Mutating a minibinder against a DUF5808 domain-containing protein

The target, a DUF5808 domain-containing protein from the Terrabacteria group, or possibly one domain of it: MRRMSFLRMLPRLIGFGLLAAAVVQEMRKPAPARTWNGKVAGFVPYDLRLPTLHRLRDAYYNPTNSNLFTPQPFGVGWTINFATVYRFLRGLSERATEGQRPPGR

The starting binder, 67 residues long: QNEKEFLIFIAILKTAKKIFEKLIDLVIKYADDDDGDEEEFERKVEEILEEAYEDFEFLEKIIKANQ

A model of the two together, with the target as the first chain:
Amino acid sequence: MRRMSFLRMLPRLIGFGLLAAAVVQEMRKPAPARTWNGKVAGFVPYDLRLPTLHRLRDAYYNPTNSNLFTPQPFGVGWTINFATVYRFLRGLSERATEGQRPPGR
Amino acid sequence: QNEKEFLIFIAILKTAKKIFEKLIDLVIKYADDDDGDEEEFERKVEEILEEAYEDFEFLEKIIKANQ
């Protein structure tokens, strides 16, 4: 009956494994070379520094960045740039109302 | 020992989940508004991010207090 939770467990296991790999990768470096950010497995971004407000903005709401996916400001992998989501949804809303809009005045 | 590290990790995950949930709700609300106030939307986004930053700053204090 509880085998259905496998799909919810798998992303957590992958995320933990990548996090552990990122920590090991940093610890293998000499102490002055440890930046605690970079890429693991060749392409997965990680950032294990405590985020600044600037990095939170860059990750979650960067209106100058057209990419939907941005590196996590803390953790491993990507998150969503909600400025891109907002612009997309506004575009859909404007298109949906164009046919209902009164003729130009 | 590992209990403290686990609890800090869980707190970070809860903060990330909270940020995501608040932003998605906010975007849906303001994107669907015919007369959407973009300035108010951006102000509320900034409030959410500032609250999240304060949560991370609090976690930093806890980490330093346990050293």

The site is largely hydrophobic and aromatic. The binder's first helix lies against target L19, Y60, F74, I80, F82, V85, Y86 and L89. Its second helix covers target L50 through L53, along with L56, R57, Y60, Y61 and Y86, and the loop between the helices reaches target R90.

All structures here are computed models, and the binding outcomes are predictions drawn from them, not measurements. Each variant mutates the binder and is compared with the baseline, the best design so far.

1. Q: What does G36A, in the loop between the helices, do? A: It scores level with the baseline and is not kept. The glycine makes no consistent contact with the target, and alanine only grazes target Y86 and R90. A methyl group at this edge of the site seems to add too little surface to matter.

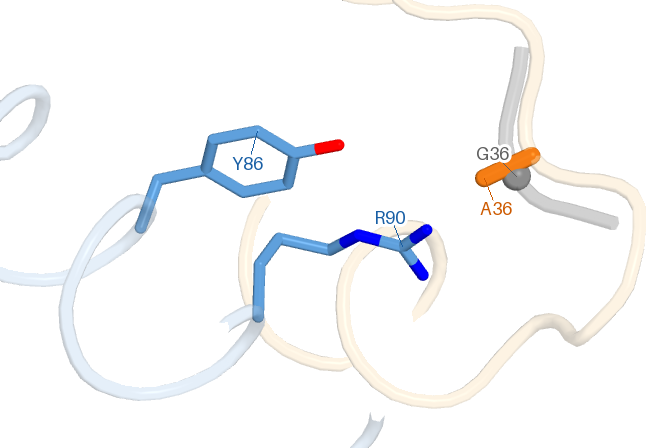
G36A near target Y86 and R90, with the old side chain gray, the new one orange and target residues blue. Here and below, any dashes link polar atoms that lie close in one sampled model; the discussion ignores those that don't recur across predictions.

2. Q: How does A52L in the second helix fare? A: It scores below the baseline and is dropped. Alanine just brushes target L56, whereas leucine packs against both L56 and Y60. Elsewhere, binder F56 gains contact with target L50, but binder I19 loses its contact with target Y60. The larger side chain may fill space at the expense of packing that already works.

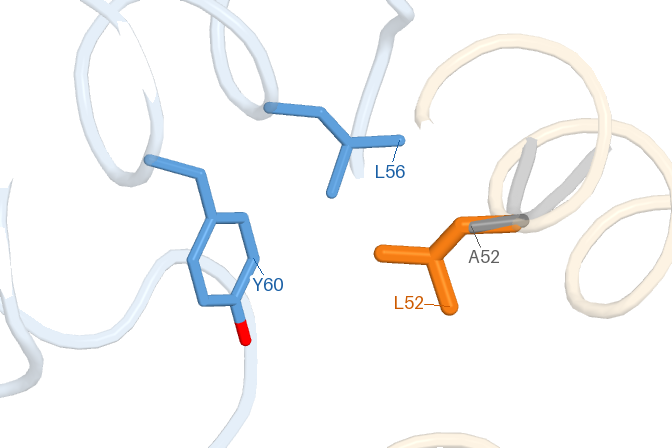
A52L with target L56 and Y60.

3. Q: What comes of F20I in the first helix? A: Predicted affinity is about unchanged, so F20 stays. Phenylalanine rests on target I80 and F82, while the shorter, branched isoleucine meets target Y60 instead. One hydrophobic contact may be standing in for another.

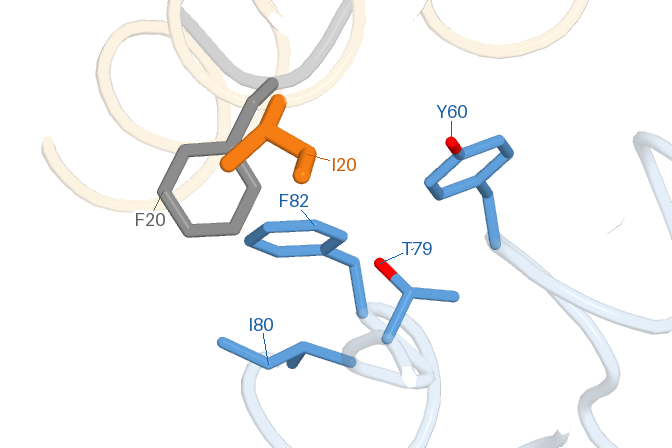
F20I among target Y60, T79, I80 and F82.

4. Q: What is the effect of F56G, late in the second helix? A: The mutation is expected to reduce affinity and is set aside. The phenylalanine covers target P51 and L56, and glycine has no side chain to do so. Binder E60 also loses its contact with target L50. The lost hydrophobic surface is a likely cause, and glycine may loosen the helix as well.

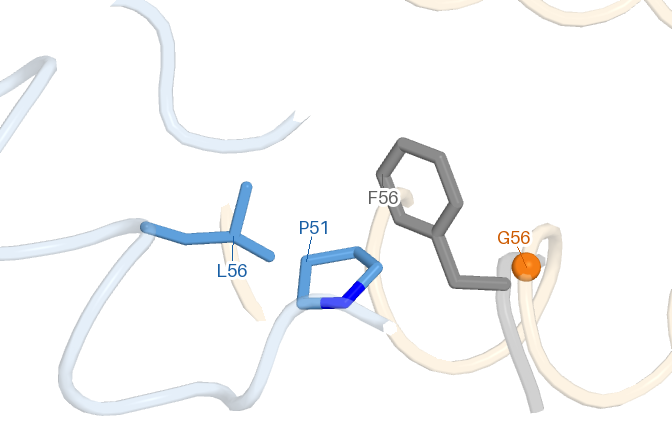
F56G beside target P51 and L56.

5. Q: And F20L, back in the first helix? A: This variant scores below the baseline, which keeps F20. Leucine holds on to target F82, gives up I80 and picks up Y60. Isoleucine lost both original partners at no evident cost, so the contacts do not explain why leucine does worse.

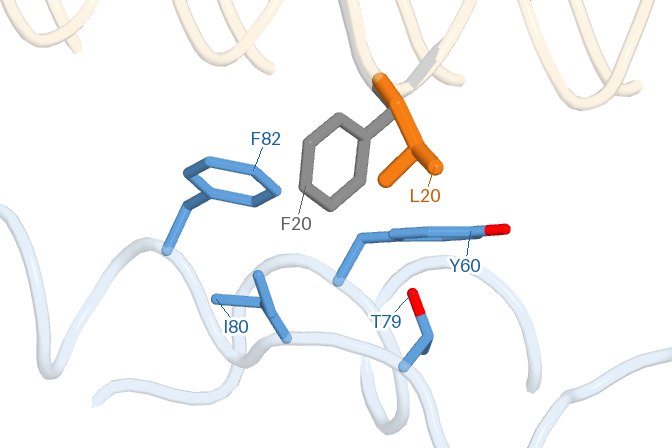
F20L with target Y60, T79, I80 and F82.

6. Q: What happens with L49A, midway along the second helix? A: It scores far below the baseline and is discarded. The leucine nestles against target L56, R57 and Y60. With alanine the model finds no reliable placement for the binder, so there are no new contacts to read. A methyl group probably leaves a gap where a large nonpolar side chain is needed.

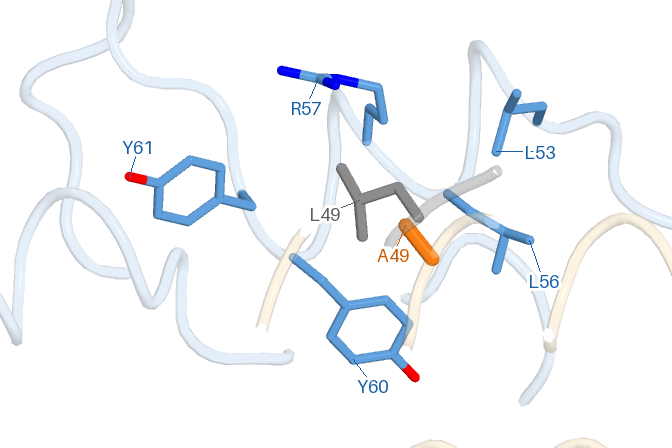
L49A with target L53, L56, R57, Y60 and Y61.

7. Q: How does E42L, early in the second helix, compare? A: A large drop in affinity is predicted, and E42 is retained. The glutamate both lies against target Y61 and hydrogen-bonds to it. The leucine variant has no trustworthy bound arrangement. Leucine offers nonpolar surface but cannot accept a hydrogen bond, which suggests that the polar interaction matters here.

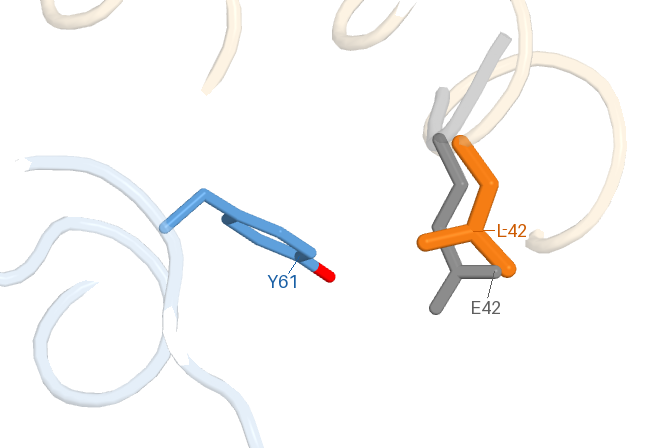
E42L near target Y61, with the variant laid onto the baseline's pose.

8. Q: What does F9M, near the start of the first helix, do? A: It scores far below the baseline and goes no further. Phenylalanine packs against target L19, and with methionine the binder's position becomes uncertain. Both residues are hydrophobic, so the broad, rigid ring may be what this spot requires.

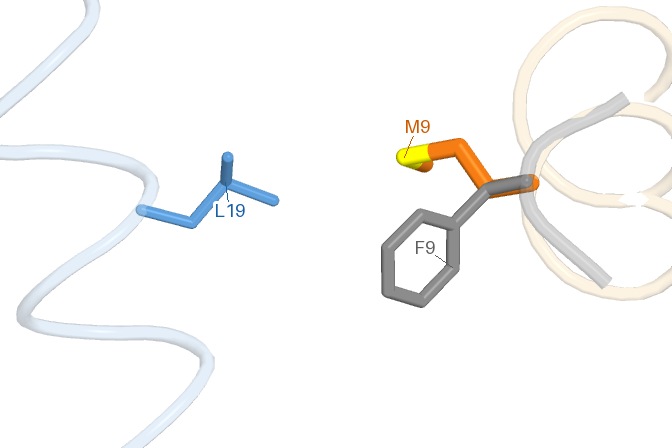
F9M near target L19, with the variant overlaid on the baseline's pose.

9. Q: What follows from I24T in the first helix? A: Expected affinity hardly moves, and the baseline stands. Isoleucine sits against target F82, which the smaller, more polar threonine only skims. Binder F20, L23 and V27 also meet that ring in the baseline, perhaps making this contact dispensable.

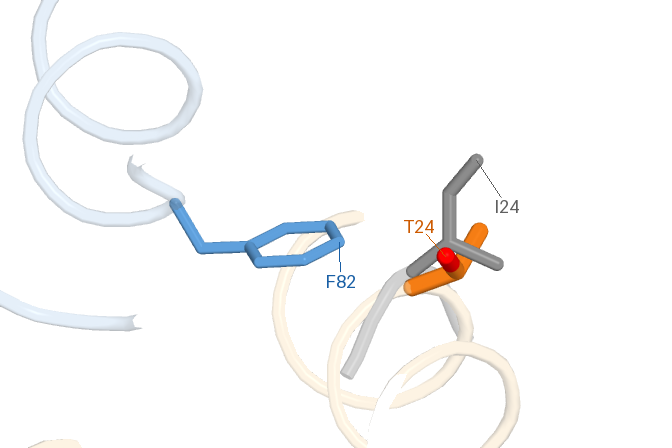
I24T beside target F82.

10. Q: How does I19Q, in the same helix, turn out? A: It is expected to reduce affinity sharply and is not adopted. Isoleucine lies on target Y60, while the glutamine variant cannot be placed on the target with confidence. A polar amide is plausibly a poor substitute for a nonpolar group against this ring.

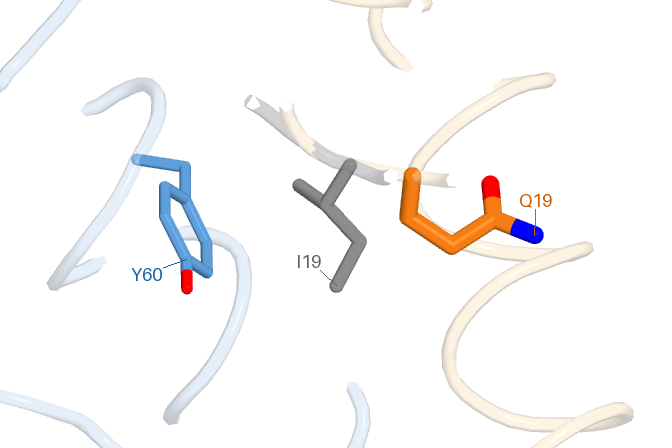
I19Q near target Y60, with the variant placed on the baseline's pose.

11. Q: What is the result of I12M in the first helix? A: It scores above the baseline and is carried forward. Both side chains pack against target F74, and farther along the helix binder V27 loses contact with target V85. The contacts give no clear reason for the gain, though a longer, unbranched side chain may fit the ring more comfortably.

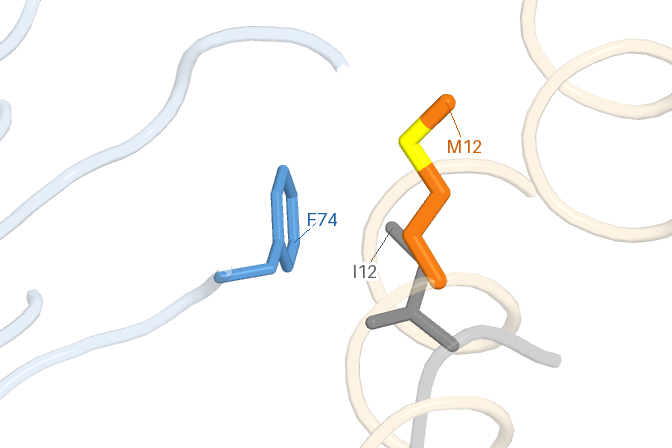
I12M beside target F74.

12. Q: With M12 in place, what does F41K in the second helix do? A: The variant scores far below the baseline and is abandoned. Phenylalanine bridges target Y61 and Y86, and no dependable complex emerges with lysine. Losing the ring probably weakens packing against the two tyrosines, and a positive charge may be unwelcome near target R90.

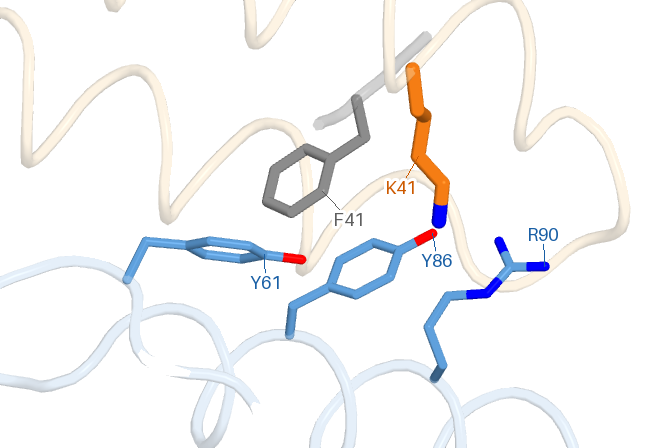
F41K with target Y61, Y86 and R90, the variant laid onto the baseline's pose.

13. Q: How does F56Y in the second helix fare? A: It is expected to enhance affinity, and it joins M12 in the baseline. Going into this mutation, the phenylalanine touches target L50, P51 and F74, and tyrosine keeps the same partners. Together with F56G, this suggests that an aromatic ring suits the position. The hydroxyl forms no identified hydrogen bond to the target, so its benefit is unexplained.

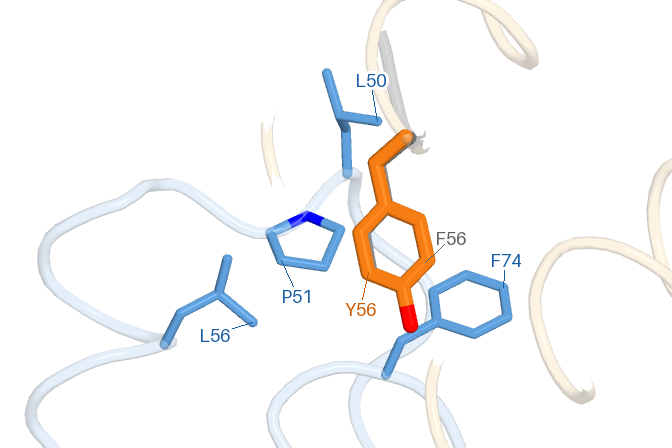
F56Y among target L50, P51, L56 and F74.

14. Q: What about L49D, in the middle of that helix? A: It scores far below the baseline, and L49 remains. Leucine packs against target L56, R57 and Y60, whereas aspartate leaves the binding mode unresolved. Having an arginine nearby does not appear to make an acid suitable. Alanine and aspartate both remove hydrophobic bulk, the likeliest reason for their shared result.

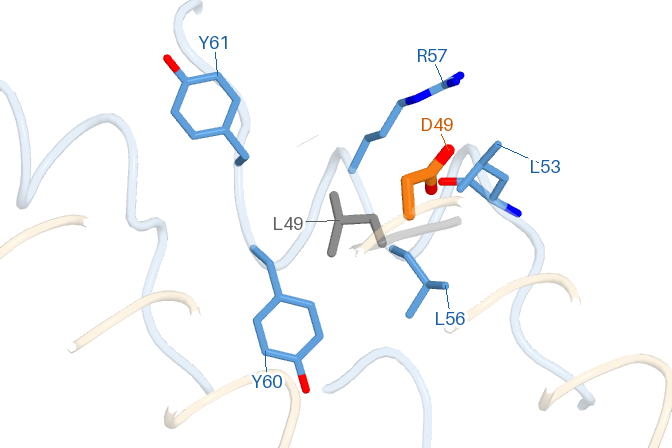
L49D with target L53, L56, R57, Y60 and Y61, the variant overlaid on the baseline's pose.

15. Q: What does the neighboring mutation E50K do? A: It scores about even with the baseline and is left out. Glutamate and lysine both lean on target L53. The contact presumably uses the carbon stem they share, and the sign of the charge seems to matter little, even with target R57 in the vicinity.

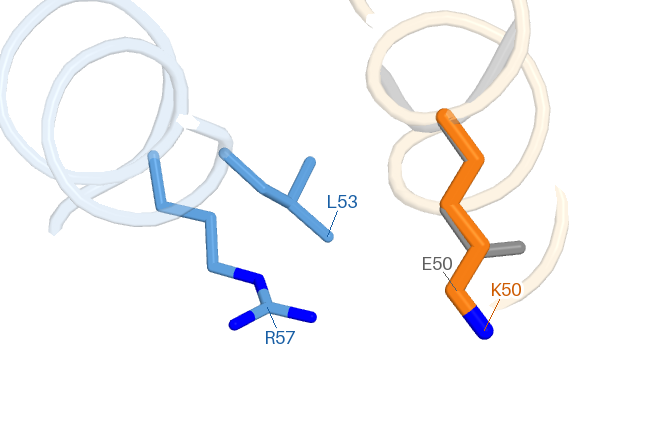
E50K near target L53 and R57.

16. Q: What comes of M12K in the first helix? A: It scores above the baseline, so K12 replaces M12 alongside Y56. Lysine packs against target F74 as methionine did, while binder Y53 loses target P51 and binder Y56 loses target L50. Like methionine, lysine is long and unbranched, and its charged tip might interact favorably with the ring or with water. That is an inference, since the contacts alone do not account for the gain.

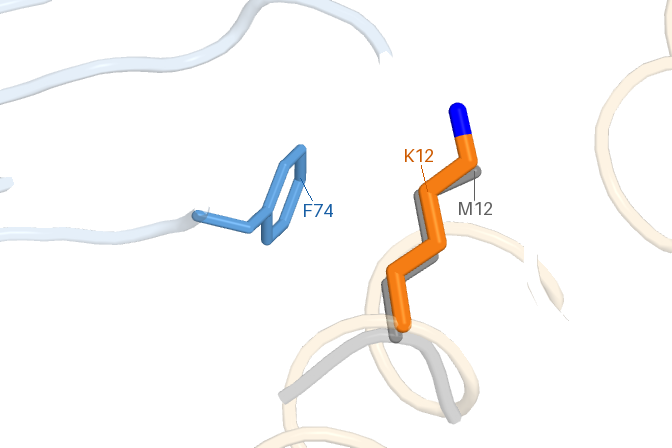
M12K beside target F74.

17. Q: How does I24F in the first helix compare? A: No real change in affinity is predicted, and I24 stays. Phenylalanine meets target F82 just as isoleucine does, and binder V27 gains contact with target Y86. With threonine also neutral, this position appears to tolerate a range of sizes.

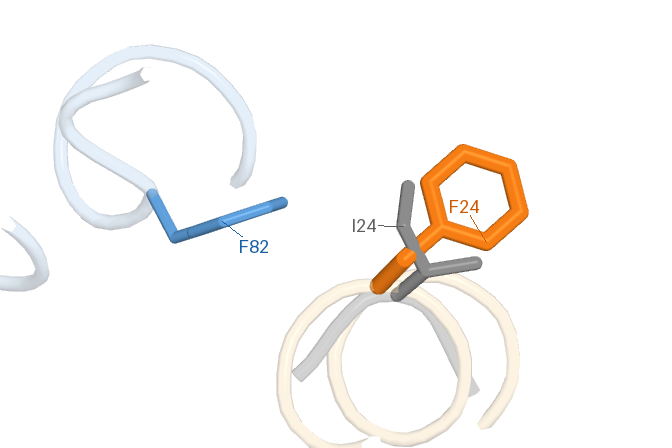
I24F with target F82.

18. Q: What happens with F20E in the same helix? A: It scores on a par with the baseline and is not taken up. Phenylalanine's packing on target I80 and F82 gives way to glutamate resting on Y60 and hydrogen-bonding to Q72 and T79. Binder V27 also gains target V85 and Y86. These new interactions may offset the lost ring, though the neutral isoleucine shows that side-chain hydrogen bonds are not needed to break even.

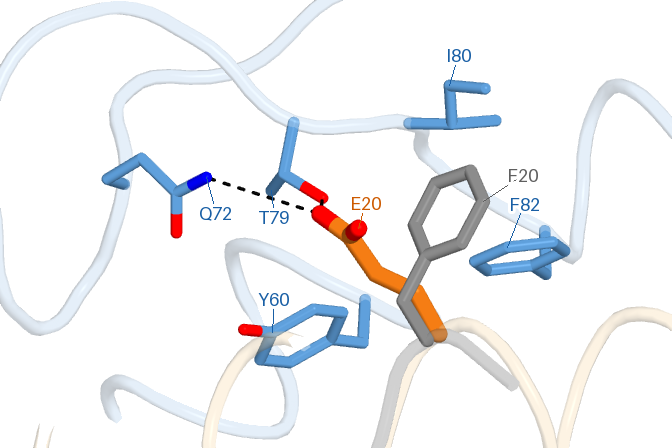
F20E among target Y60, Q72, T79, I80 and F82.

The best design overall is I12K+F56Y, which scores far above the starting binder and has a confidently predicted interface.

Its sequence: QNEKEFLIFIAKLKTAKKIFEKLIDLVIKYADDDDGDEEEFERKVEEILEEAYEDYEFLEKIIKANQ

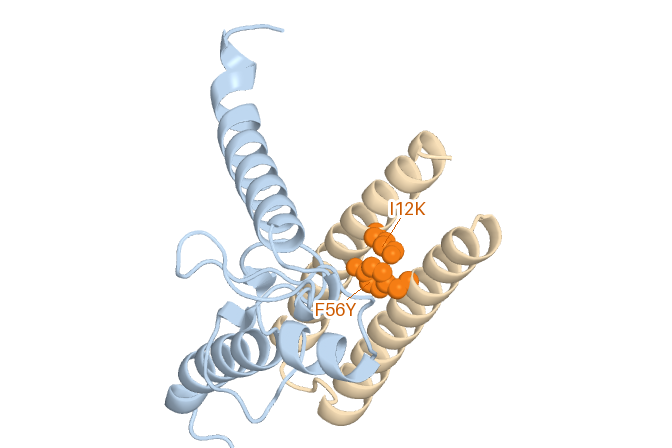
The whole final complex, with the target pale blue, the binder pale orange and the side chains that differ from the start as orange spheres.

What does this target want from a binder? The predictions favor a hydrophobic and aromatic core with a well-placed polar contact. Binder F9 supplies a ring against target L19, and in the final model against L48 and F74 too. Binder I19 and L49 bring nonpolar bulk to target Y60, with L49 also covering L56 and R57. Binder F41 spans target Y61 and Y86, and binder E42 hydrogen-bonds to Y61. Every substitution tried at these positions carries a large predicted cost.

Around target F74, the models prefer a long, unbranched side chain at binder position 12, with lysine the best tried, and an aromatic one at 56, with tyrosine ahead of phenylalanine. The final model also retains a salt bridge from binder E46 to target R57 and hydrogen bonds from the backbone of binder A31 and D33 to target R90, though no variant tests them. Binder positions 24, 36 and 50 accept the changes tried, and position 20 accepts isoleucine or glutamate, all without predicted gain.

The predictions argue against shrinking binder L49, putting polar or charged groups at binder positions 19, 41 or 49, and removing the rings at 9 or 56. They also disfavor leucine at 20, 42 and 52, so added hydrophobic contact is no guarantee of better predicted binding.